# Shaping a helical minibinder against a cupin domain

The target is a cupin domain protein from Halogeometricum.

Target sequence: MSDAEPVVKRAESIEYESVGAAEGMSKGVLVDASDGAPNFAIRRFVLEPGASVPKHTNEVEHEQYVLSGQYTVGIEGEEYEVAAGDSLLIPAGAVHWYRNDSEVEGTFLCAVPNGDDEIQVLEE

Its site combines short strand segments, G50 to S52 and R99 to N100, with loops carrying P49, P54, K55 and the acidic E23, E48, D101 and E103. The binder is an 89-residue minibinder that presents two helices to this surface.

Starting binder: HKLSPEQKREFKREMEQILARYARRLAEARRRWKERRAPVREQEAQGMPPAEAEARLARLREELRIEQERIDDAMQAAIARLKRKFRQQ

All structures and binding effects here are computed, not measured, and may be mistaken. Each round alters the parent sequence, the best design so far. Residues belong to the binder unless labelled as the target's.

## Round 1: R65A and R87Y

On helix 2, R65 rests against target R99 despite their like charges, while R87 has no lasting contact. Under this variant, interaction is predicted to be disfavoured. No reliable pose emerges, and neither change can be blamed alone.

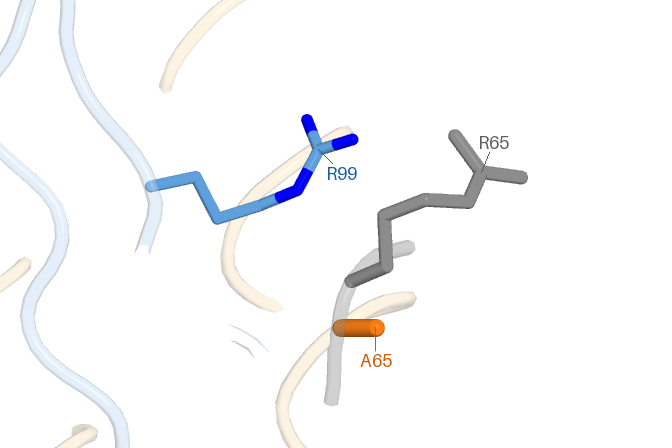
R65A beside target R99, with the old side chain gray, the new one orange and target residues blue. Here and below, any dashes link polar atoms that lie close in one sampled model; the description keeps to bonds found in a majority of the models.

## Round 2: M75F

M75, on helix 2, lies against target P54. The M75F variant is expected to associate less readily than the parent sequence. Its placement is uncertain; a rigid ring may fit less easily here than flexible methionine.

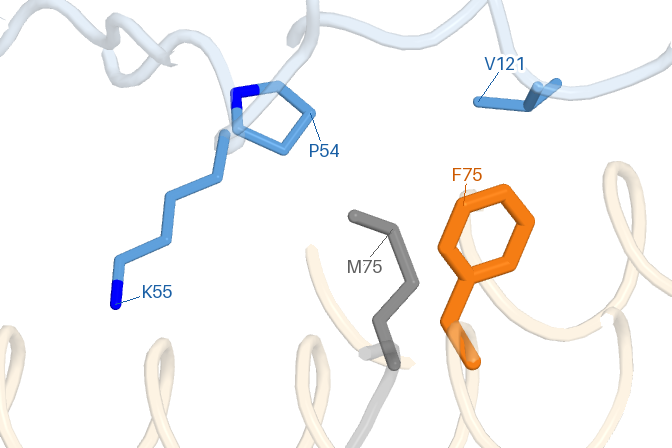
M75F with target P54, K55 and V121.

## Round 3: R30F, R41K and Q68N

On helix 1, R30 forms salt bridges with target E23 and E48 and hydrogen-bonds to the target P49 backbone, while R41 pairs with target E103. On helix 2, Q68 hydrogen-bonds to the target G50 backbone and touches target S52.

With these changes, the modelled complex is less stable and has no dependable pose. Phenylalanine cannot form salt bridges, one plausible cause among several.

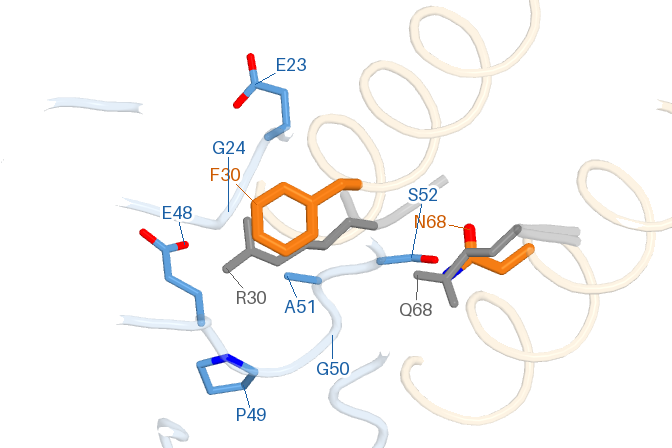
R30F and Q68N near target E23 and E48 to S52.

## Round 4: F11I, R30F and R87D

F11, on helix 1, touches target L122, R30 bridges the two target glutamates, and R87 has no steady partner. The prediction is worse binding, again without a settled pose. Sharing R30F with round 3 casts suspicion on that change without isolating it.

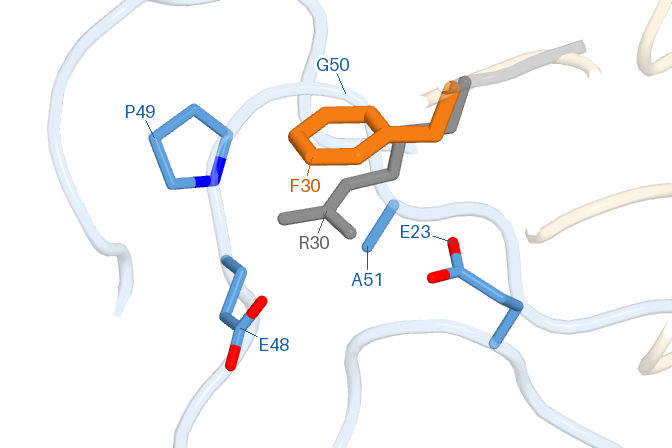
R30F, laid onto the parent's pose, near target E23, E48 and P49.

## Round 5: L26R

L26, on helix 1, only grazes target A21, E23, S52 and P54. Under L26R, interaction is predicted to be favoured, and the variant becomes the parent sequence.

R26 hydrogen-bonds to the target A21 backbone and lies against target P54, while R30 gains contact with target A51. Arginine probably helps by combining a long stem for packing with a polar tip.

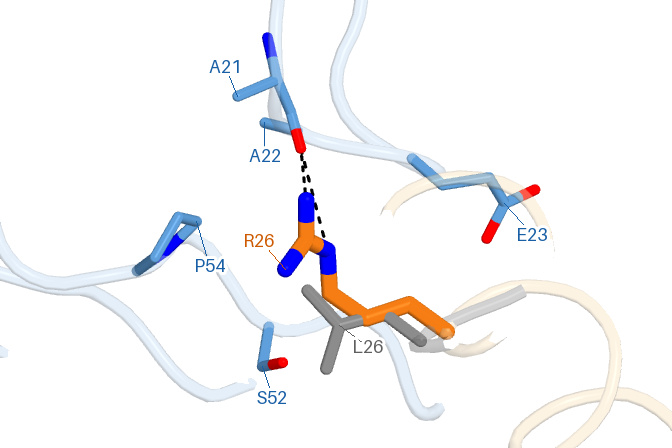
L26R among target A21, E23, S52 and P54.

## Round 6: Q68N

Q68 reaches the target G50 backbone and target S52. The Q68N variant is expected to associate less readily, and no clear pose is found. Asparagine keeps the amide but is one carbon shorter, so reach probably matters.

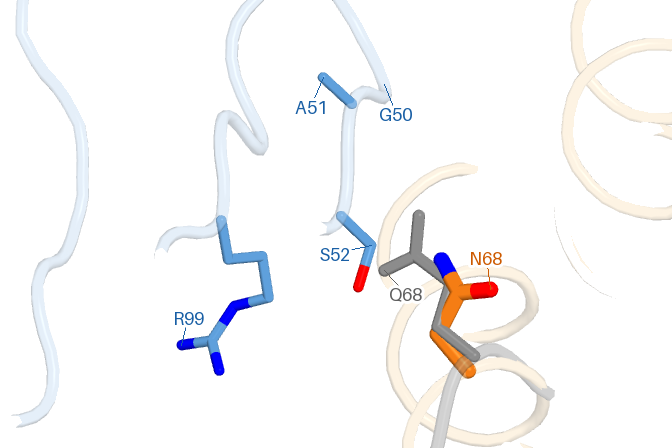
Q68N with target G50, A51, S52 and R99.

## Round 7: A27S

A27, on helix 1, sits against target E23. With A27S, the complex is predicted to be less stable. Serine keeps the same contact, so the contacts leave the loss unexplained.

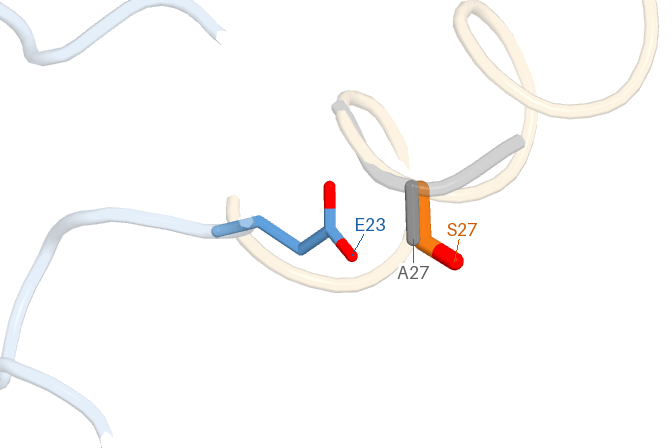
A27S beside target E23.

## Round 8: L19F, R61M and D72E

L19, on helix 1, touches target A21; on helix 2, R61 touches target D101 and D72 touches target P54. The prediction is much better binding, and all three changes enter the parent sequence.

F19 meets target P54, M61 spreads across target G50, D101 and S102, and E72 lies along target K55, hydrogen-bonding to its backbone. R26 trades its hydrogen bond for packing against target E23, while A27 and R30 lose their contacts with target E23 and A51, respectively. Broader packing and glutamate's extra reach may both help, but the credit cannot be divided.

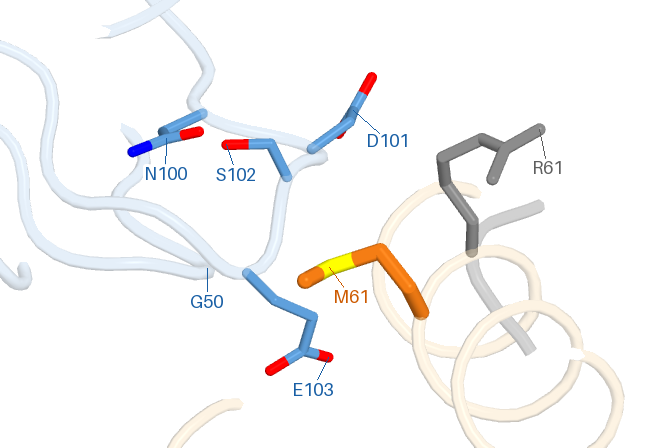
R61M with target G50 and N100 to E103.

## Round 9: R26H

R26 now spans target E23 and P54. Under R26H, interaction is predicted to be strongly disfavoured, with no trustworthy pose. The shorter, mostly neutral histidine may be unable to cover that span.

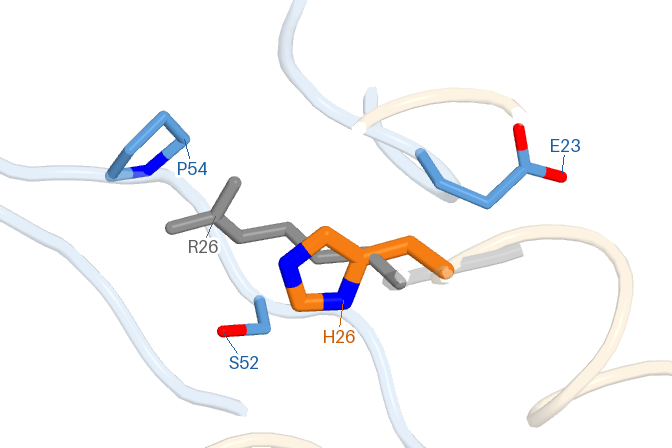
R26H near target E23, S52 and P54.

## Round 10: R26L, R30Q and E72D

R26 spans target E23 and P54, R30 pairs with target E23 and E48, and E72 holds the target K55 backbone. This variant is expected to associate less readily.

L26 touches target S52 and P54. Q30 hydrogen-bonds to target E48 and the target P49 backbone but forms no salt bridges, and D72 has no steady contact. A new salt bridge from K34 to target E48 apparently cannot offset these losses.

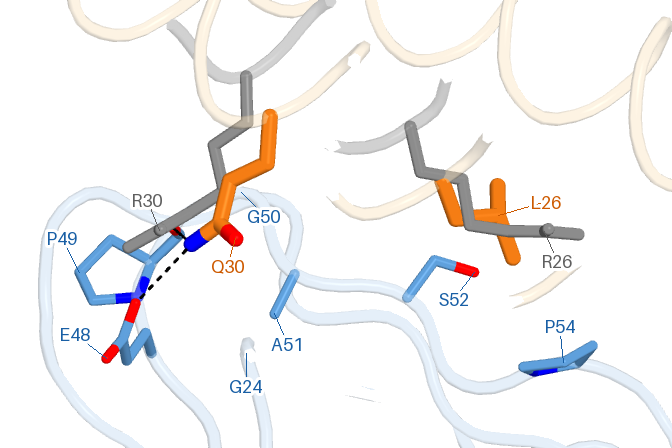
R30Q and R26L near target E48 to S52 and P54.

## Round 11: R30H and R65Q

R30 makes its salt bridges, while R65 lies against target R99 and D101. With both changes, the modelled complex is much less stable.

H30 hydrogen-bonds to target E23 and the target P49 backbone, Q65 hydrogen-bonds to target D101, and K34 pairs with target E48. Hydrogen bonds may be poor substitutes for the charge pairs of R30, though R65Q could also contribute.

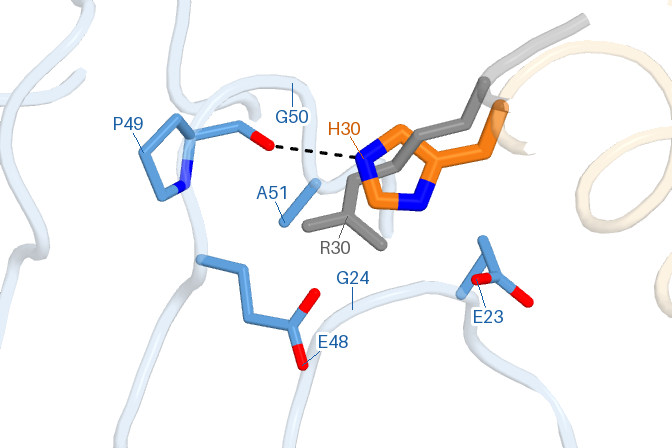
R30H near target E23, E48, P49 and G50.

## Round 12: R26M and E72L

R26 touches target E23 and P54, and E72 engages target K55. The prediction is much worse binding. M26 keeps only target E23, while L72 shifts to target P54. Leucine's side chain cannot hydrogen-bond, so losing the backbone link is a likely part of the cost.

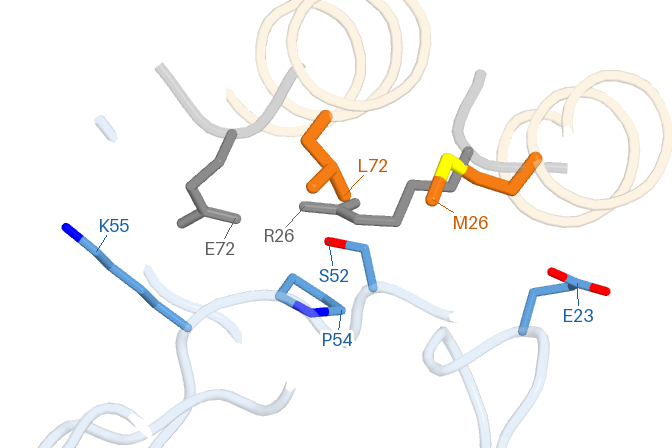
R26M and E72L with target E23, S52, P54 and K55.

## Round 13: R26L and A38E

R26 spans its two partners, whereas A38, also on helix 1, has no lasting contact. Interaction is predicted to be strongly disfavoured, and the pose is unresolved. Undoing round 5 is the likelier cause, although added negative charge may also hurt on this acidic site.

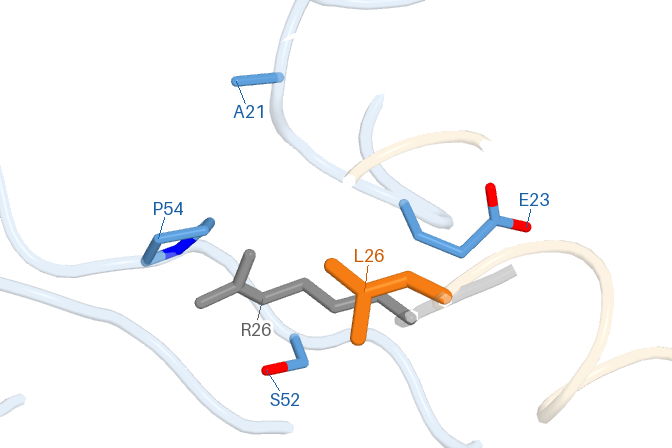
R26L near target A21, E23, S52 and P54.

## Round 14: A27H and Q43K

A27 now only brushes target E23, and Q43, on helix 1, has no steady partner. This variant is expected to associate more readily and becomes the parent sequence.

H27 both rests against and hydrogen-bonds to target E23, a bond that serine did not make in round 7. K43 gains no steady contact, so histidine is the likelier contributor, though it is not tested alone.

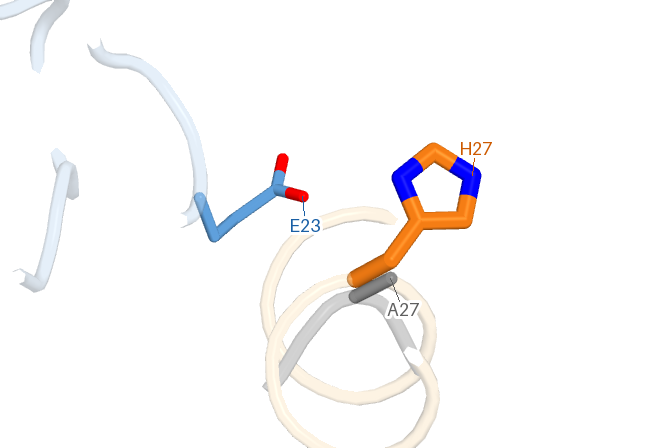
A27H beside target E23.

## Round 15: R26K and L57F

R26 lies against target E23 and P54; L57, on helix 2, grazes target E103. With these changes, the complex is predicted to be less stable.

K26 keeps target E23 but leaves target P54 to hydrogen-bond with target S52. F57 still only grazes target E103, and R41 loses its salt bridge there. Positive charge alone may not replace arginine's shape, though L57F clouds the comparison.

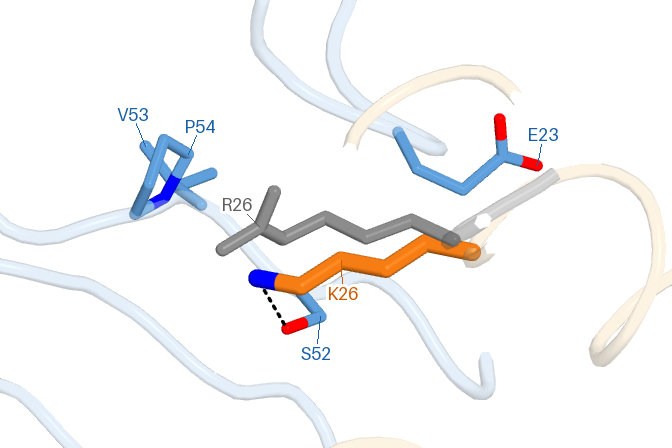
R26K with target E23, S52, V53 and P54.

## Round 16: F19H and L64S

F19 now covers target A21, P54 and V121, and L64, on helix 2, rests on target G50. The prediction is much worse binding, with no convincing pose. Both changes put polar groups at nonpolar contacts, which probably weakens packing.

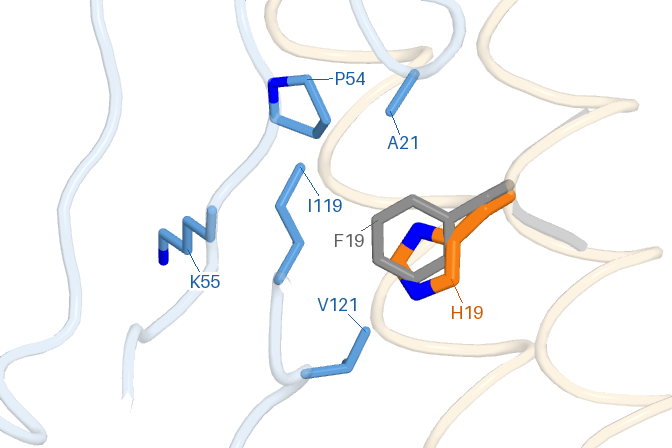
F19H, laid onto the parent's pose, near target A21, P54 and V121.

## Round 17: R26S

R26 touches target E23 and P54. Under R26S, interaction is predicted to be strongly disfavoured. S26 reaches only target E23; F19 also loses target P54, and R30 loses its packing on target G50. This suggests that arginine helps seat its neighbours.

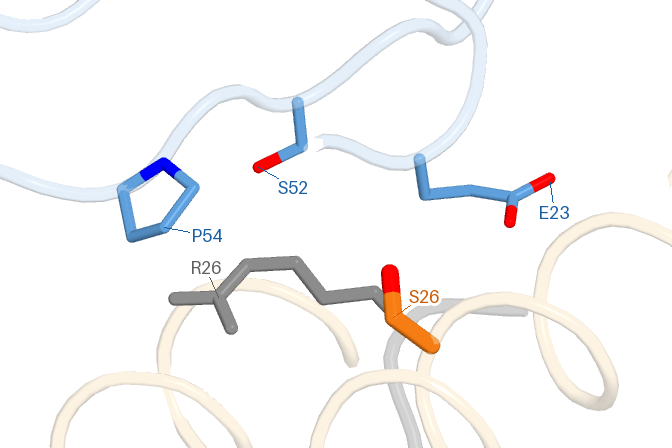
R26S near target E23, S52 and P54.

## Round 18: R26L and H27A

R26 and H27 both contact target E23, with H27 supplying a hydrogen bond. The variant is expected to associate far less readily, and its placement is uncertain. Removing both side chains probably loosens the hold on that target loop.

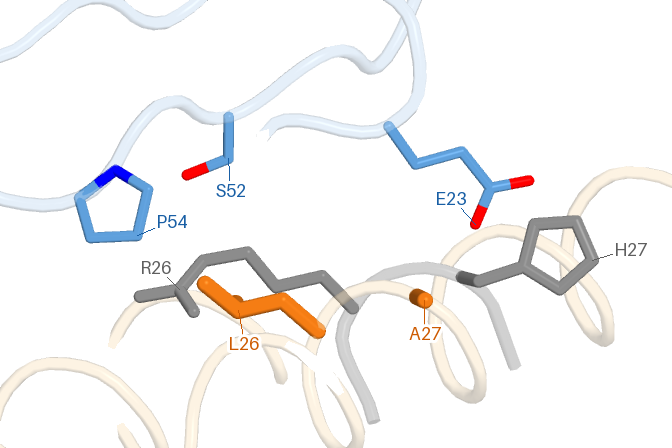
R26L and H27A near target E23, S52 and P54.

## What the target asks of a binder

The best design comes from round 14 and carries L19F, L26R, A27H, Q43K, R61M and D72E. It is predicted to bind far better than the start, with a confidently modelled interface.

Final binder: HKLSPEQKREFKREMEQIFARYARRRHEARRRWKERRAPVREKEAQGMPPAEAEARLARLMEELRIEQERIEDAMQAAIARLKRKFRQQ

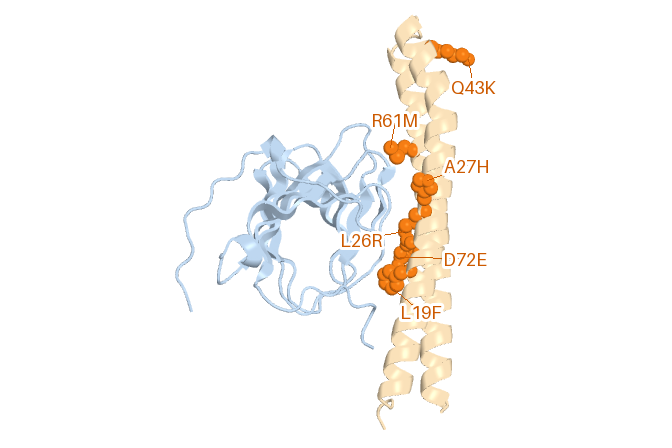
The final complex, with the target pale blue, the binder pale orange and side chains that differ from the start as orange spheres.

On helix 1, the predictions favour arginine at 26, spanning target E23 and P54, and at 30, pairing with target E23 and E48. Histidine at 27 adds a hydrogen bond to target E23, while R37 and R41 pair with target E103. On helix 2, they favour polar side chains long enough to reach the target backbone: Q68 for target G50 and E72 for target K55.

Nonpolar packing completes the modelled interface, with F19 and M75 on target P54, F19 and I79 on target V121, and W33, M61 and L64 around target G50. Evidence is firmest at 26, 68 and 75, where single changes isolate the effects.

The predictions discourage replacing R26 or R30, shortening 68 or 72, serine at 27, phenylalanine at 75, and making 19 and 64 polar together. Even the like-charge contact between R65 and target R99 is no obvious flaw, since neither variant that removes it improves predicted binding.